The target was a DUF448 domain-containing protein from Heimdallarchaeum.

Target sequence: MKPPICVICGKRFSPGTGDIIYFKETEEVKEWNKKMEREGRVGHPINAEWFCNEHLEQASKLRDLPIQEAMAKLKLIYSSKEN

Starting nanobody binder, numbered sequentially along the chain: EVQLVESGGGLVQPGGSLRLSCAASGRTDSIFTEAWFRQAPGQEREFVAGIRLLGPRTLYADSVRGRFTNSRDNSKNTLYLQMNSLRAEDTAVYYCAANTDYRRLEFTGEEDLDYWGQGTLVTVSS

All structures and binding effects were evaluated in silico, so they were computed rather than measured.

Let's talk about p.Asp29Ser + p.Asp112Tyr. This mutant left predicted binding about the same, so the starting design remained the template, the best design so far. In CDR1, Ser29 kept the backbone hydrogen bond that Asp29 had made to target Lys75 and added packing against target Leu76. Position 112, in CDR3, had no lasting target contact with either side chain.

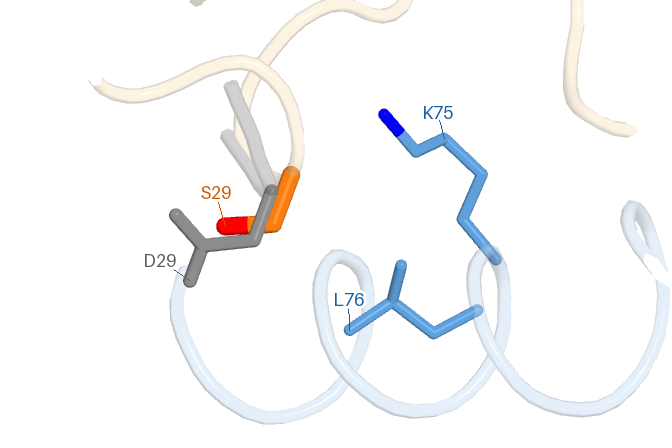
The p.Asp29Ser mutation is shown with target Lys75 and Leu76, with the old side chain gray, the new one orange and target residues blue. Dashes in these pictures mark polar contacts in a single prediction; some don't hold up in repeat predictions, and the text doesn't count them.

After p.Asp29Ile + p.Tyr102Arg, the binder lost predicted affinity relative to the template. Tyr102, in CDR3, had lain against target Glu49, Ile67 and Met71. A charged arginine may have suited that partly nonpolar surface poorly, but the mutant could not be placed reliably, and the two mutations were not separated.

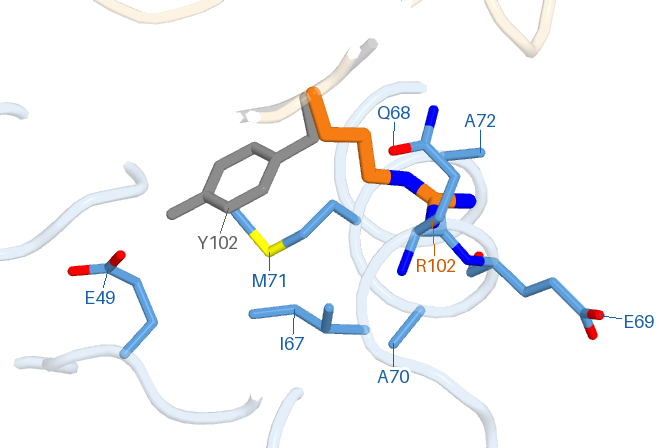
The p.Tyr102Arg mutation is overlaid on the earlier pose, near target Glu49, Ile67, Gln68 and Met71.

The way I saw it, p.Phe32Leu + p.Leu53Phe was a non-event for predicted binding. Phe32, in CDR1, had covered target Met71, Ala72 and Lys75, whereas the smaller leucine kept only Lys75. In CDR2, Phe53 pressed against target Lys75 and Ser79, which Leu53 had only grazed, and binder Pro56 picked up target Cys9. Gains and losses may have cancelled, and the template stayed.

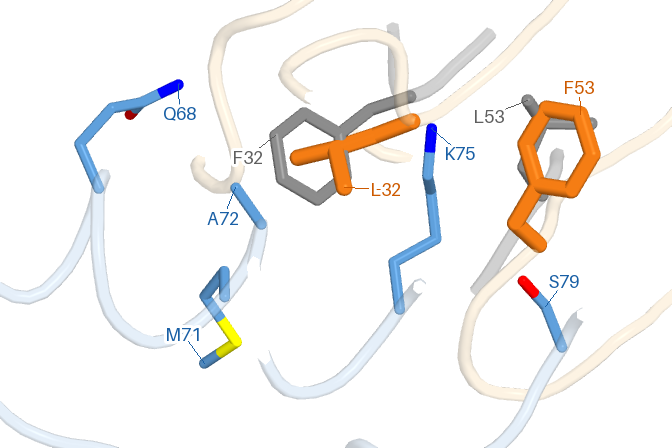
The p.Phe32Leu + p.Leu53Phe mutations are shown with target Met71, Ala72, Lys75 and Ser79.

Consider p.Leu54Asn, which hurt predicted binding. Leu54, in CDR2, had nestled against target Ile8, Met71 and Lys75. Asparagine is similar in size but polar, and burying its amide among those hydrocarbon-rich side chains was probably costly. No dependable pose emerged to check that reading.

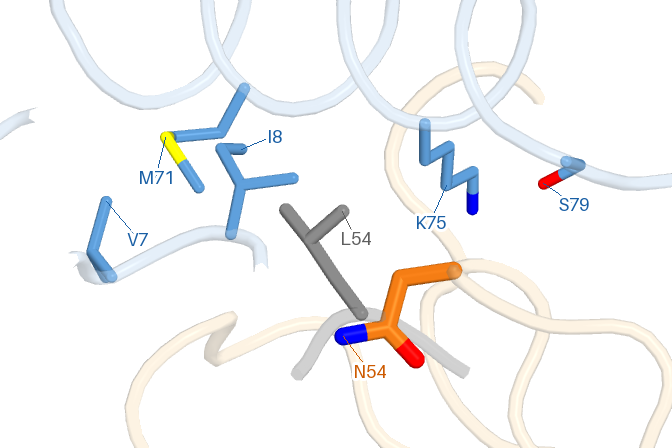
The p.Leu54Asn mutation is shown with target Ile8, Met71 and Lys75.

After p.Phe32Arg, predicted affinity fell below the template's. The phenyl ring had rested on the target helix at Met71, Ala72 and Lys75. The mutant's placement was uncertain, but a positive charge would plausibly have been unwelcome on a nonpolar patch beside a lysine.

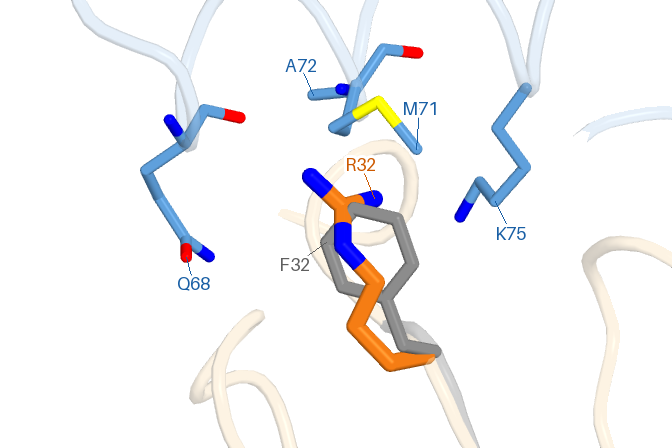
The p.Phe32Arg mutation is overlaid on the earlier pose, near target Met71, Ala72 and Lys75.

As I read it, p.Pro56Gly was a gain for predicted binding, and it became the template. This CDR2 position only brushed the target before and after, but the pose shifted. Binder Arg52 and Arg103 gained hydrogen bonds to the backbone of target Val7 and Ile46, respectively, and binder Leu54 reached target Leu74. Backbone bonds from binder Gly55 to target Ile8 and from binder Thr100 to target Gln68 were lost. Trading rigid proline for flexible glycine probably let the loop settle differently.

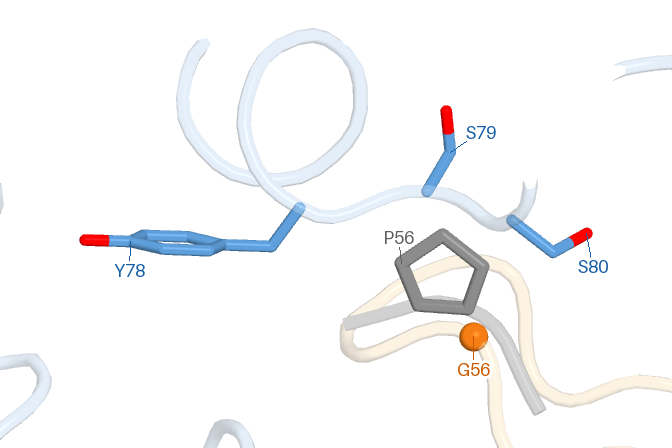
The p.Pro56Gly mutation is shown with target Tyr78, Ser79 and Ser80, with the old binder overlaid on the new pose.

Let's turn to p.Tyr102Trp, which helped predicted binding and was carried forward. Tryptophan kept the tyrosine's packing on target Val7, Glu49, Ile67 and Met71, extended it to Gln68, and hydrogen-bonded to Glu49. A broad indole with an NH donor seemed well matched to a nonpolar patch edged by a carboxylate, even though binder Phe32 lost touch with target Ala72.

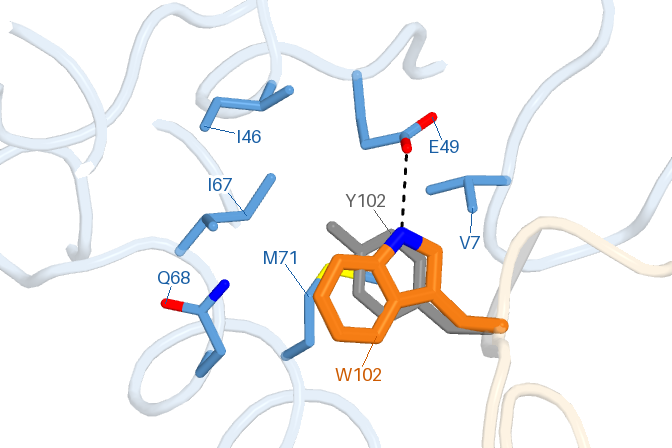
The p.Tyr102Trp mutation is shown with target Val7, Glu49, Ile67, Gln68 and Met71.

After p.Gly55Asn, predicted affinity was on a par with the template, which was retained. In CDR2, Gly55 had made a backbone-to-backbone hydrogen bond with target Tyr78. Asn55 bonded to the backbone of target Ile8 instead, and binder Leu54 gained packing on target Met71. It looked like a roughly even exchange.

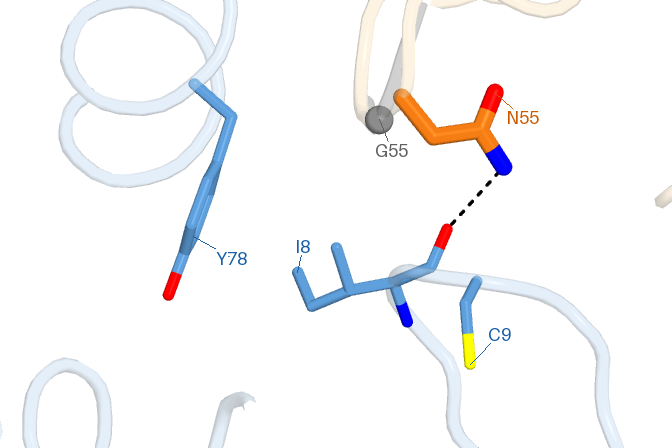
The p.Gly55Asn mutation is shown with target Ile8, Cys9 and Tyr78.

To my eye, p.Leu53Ile + p.Asn99Ser was a gain for predicted binding, and both mutations entered the template. Ile53 leaned on target Lys75 as leucine had, and position 99, in CDR3, made no persistent target contact either way. Elsewhere, binder Leu105 gained packing on target Ile5. The mutated residues' own contacts did not explain the gain, and neither could be credited individually.

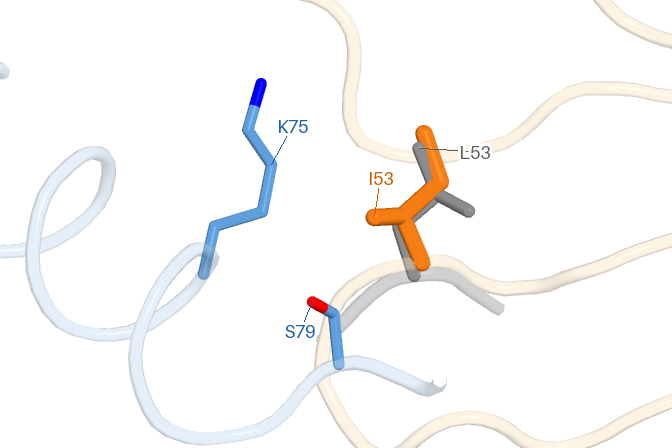
The p.Leu53Ile mutation is shown with target Lys75 and Ser79.

Take p.Phe32Tyr + p.Arg103Asn, which badly hurt predicted binding. Phe32 had sat against target Met71 and Lys75, while Arg103, in CDR3, had formed a salt bridge with target Glu49 and a hydrogen bond to the backbone of target Ile46. Short, neutral asparagine could not supply that charge pairing, and tyrosine added a hydroxyl to a nonpolar contact. Either might have been responsible, and no trustworthy pose was obtained.

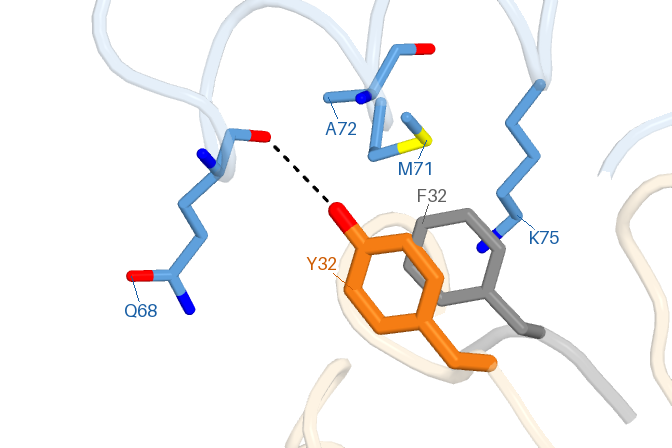
The p.Phe32Tyr mutation is shown with target Gln68, Met71, Ala72 and Lys75.

After p.Arg52Val + p.Gly56Thr, the binder showed a loss in predicted affinity. Arg52, in CDR2, had hydrogen-bonded to the backbone of target Val7 and Ile8, whereas valine made no stable contact. Thr56 gained a bond to the backbone of target Ser80, and binder Arg57 met target Cys9. These additions apparently did not offset losing the arginine, the glycine's flexibility, or both.

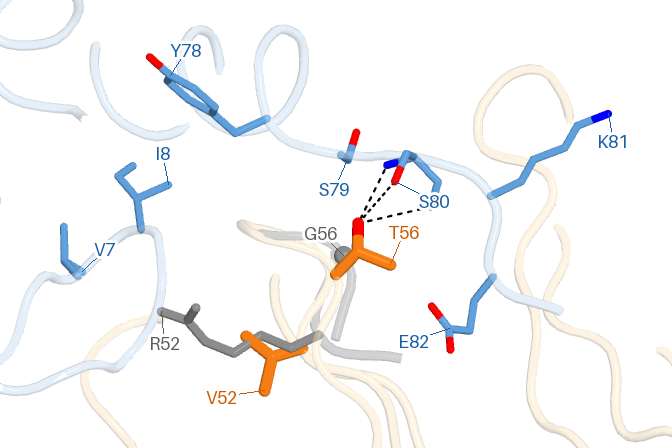
The p.Arg52Val + p.Gly56Thr mutations are shown with target Val7, Ile8, Tyr78 and Ser80.

The way I saw it, p.Arg52Phe + p.Leu105Ala was a large loss for predicted binding. A phenyl ring could not donate Arg52's hydrogen bonds to target Val7 and Ile8, and alanine was probably too short to replace Leu105, in CDR3, against target Ile5 and Gly10. With two changes and an unresolved pose, the cost could not be apportioned.

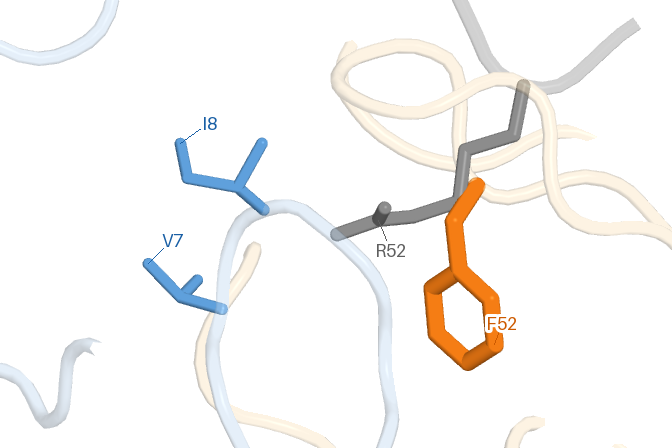
The p.Arg52Phe mutation is shown with target Val7 and Ile8.

Let's talk about p.Thr58Arg, which hardly changed predicted binding and was not kept. Thr58, in CDR2, had no regular target partner, while the longer arginine reached target Glu82 and formed a salt bridge. Meanwhile, the binder's framework residue Asn74 lost its hydrogen bond to target Ser79. A charge pair near the target's chain end may have been worth little.

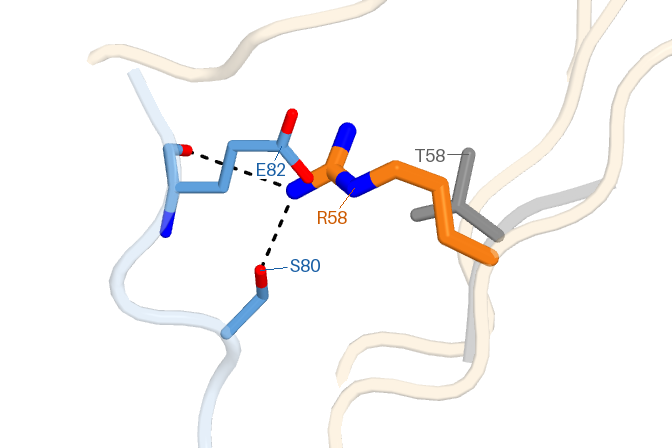
The p.Thr58Arg mutation is shown with target Ser80 and Glu82.

After p.Asp29Glu, predicted affinity stayed level, and the template stood. Both residues hydrogen-bonded to target Lys75 through their backbone, which probably explained why lengthening the side chain mattered so little.

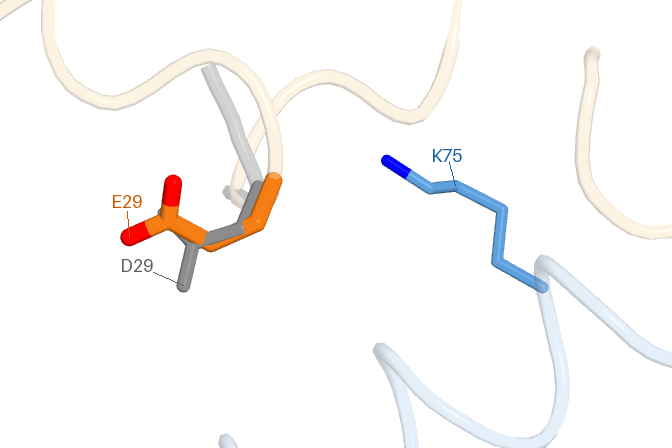
The p.Asp29Glu mutation is shown with target Lys75.

In my view, p.Gly55Asn + p.Thr58Arg was a gain for predicted binding, and the pair joined the template. Asn55 exchanged glycine's bond with target Tyr78 for packing on target Cys9 and a hydrogen bond to its backbone. Arg58 held no consistent target contact here, and binder Leu54 let go of target Leu74. Each mutation had been neutral alone, although Asn55 had been tried on an older template. The Cys9 contact was a plausible contributor, but it seemed to depend on the surrounding sequence.

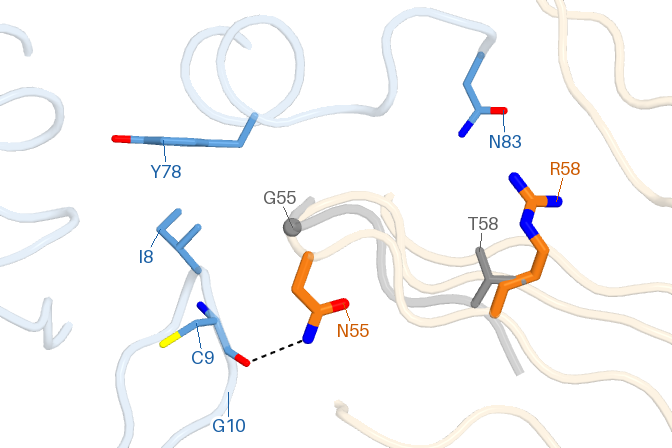
The p.Gly55Asn + p.Thr58Arg mutations are shown with target Ile8, Cys9, Gly10 and Tyr78.

Consider p.Asp29Phe + p.Ile53Glu, which left predicted binding essentially unchanged and was not adopted. Phe29 preserved the backbone bond to target Lys75, and Glu53 lay against that lysine as isoleucine had, with no salt bridge seen. Binder Leu54 gained target Met71 and Leu74. Positions 29 and 53 thus appeared to tolerate quite different chemistries.

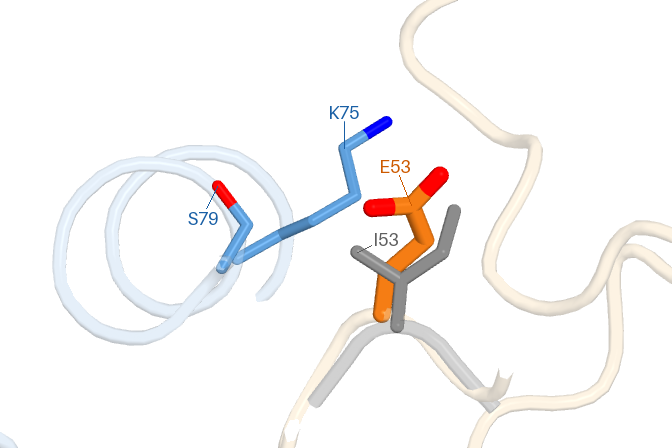
The p.Ile53Glu mutation is shown with target Lys75 and Ser79.

After p.Phe32Asn, predicted affinity fell far below the template's. Phenylalanine had packed against target Met71 and Lys75, but the small, polar asparagine merely skimmed Lys75. Binder Asn55 also moved its hydrogen bond from target Cys9 to Ile8. Together with the arginine result, this suggested that position 32 needed nonpolar bulk.

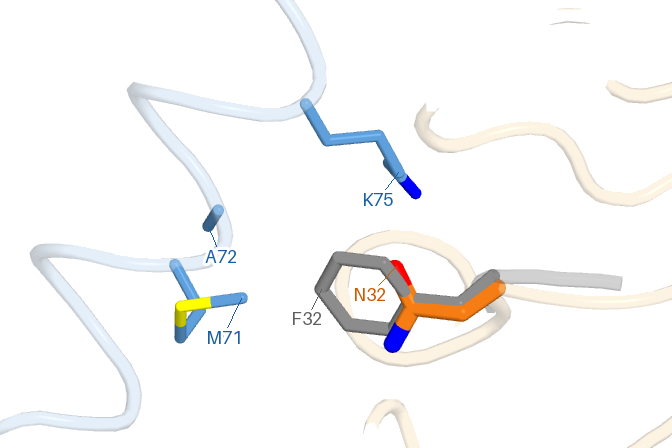
The p.Phe32Asn mutation is shown with target Met71, Ala72 and Lys75.

As I read it, p.Arg52Gln + p.Ile53Leu was a large loss for predicted binding. Glutamine, though able to donate hydrogen bonds, kept neither of Arg52's bonds to target Val7 and Ile8, while Leu53 still rested on target Lys75. Binder Asn55 switched from target Cys9 to Ile8, binder Leu105 lost target Gly10, and binder Leu54 gained target Met71. Given the tolerance at position 53, the missing arginine was the likelier cause, though it was never replaced alone.

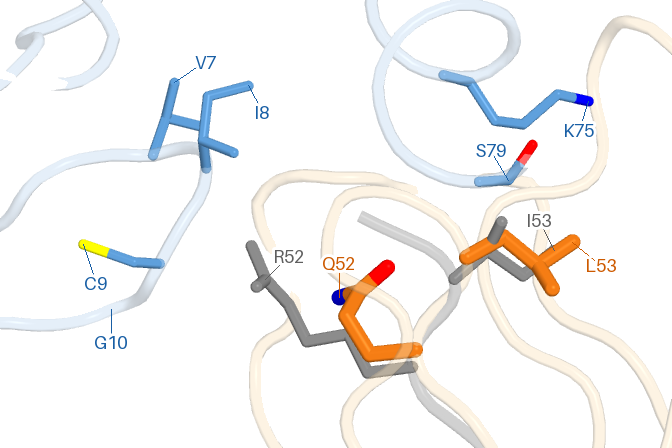
The p.Arg52Gln + p.Ile53Leu mutations are shown with target Val7, Ile8, Cys9, Gly10 and Lys75.

The best design overall carried p.Leu53Ile + p.Gly55Asn + p.Pro56Gly + p.Thr58Arg + p.Asn99Ser + p.Tyr102Trp. It was predicted to bind far better than the starting design, with moderate confidence in the modelled interface.

Final sequence: EVQLVESGGGLVQPGGSLRLSCAASGRTDSIFTEAWFRQAPGQEREFVAGIRILNGRRLYADSVRGRFTNSRDNSKNTLYLQMNSLRAEDTAVYYCAASTDWRRLEFTGEEDLDYWGQGTLVTVSS

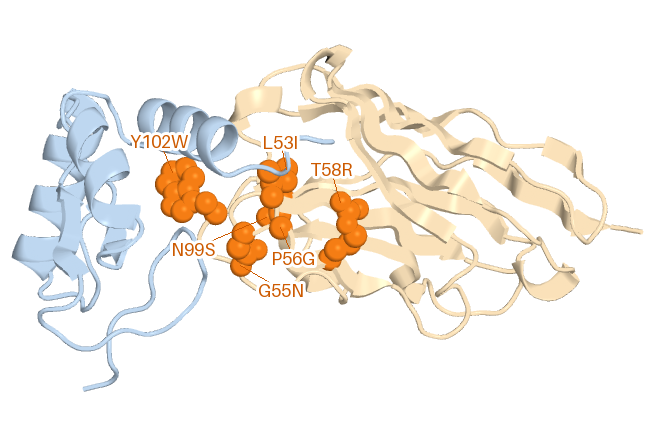
The final complex is shown with the target pale blue, the binder pale orange and side chains that differ from the start as orange spheres.

The predictions favored a binder with nonpolar side chains against the target's helix and the neighboring Val7 and Ile8. That meant Phe32 on target Met71 and Lys75, Leu54 on target Ile8 and Lys75, and Trp102 spanning target Val7, Ile67, Gln68 and Met71 while bonding to Glu49. They also favored hydrogen bonds to the target's loop backbone, from Arg52 to Val7 and Ile8 and from Asn55, when paired with Arg58, to Cys9, with flexible glycine at binder position 56. Binder Arg103 paired with target Glu49 and binder Leu105 covered target Gly10, and both seemed worth keeping, although neither was tested alone.

Binder positions 28, 29 and 31 held target Lys75 through their backbone, and positions 29 and 53 accepted varied side chains. The changes to avoid, according to the predictions, were polar or charged residues at binder position 32, a polar residue at 54, and replacement of Arg52, which accompanied a loss in every mutant that tried it.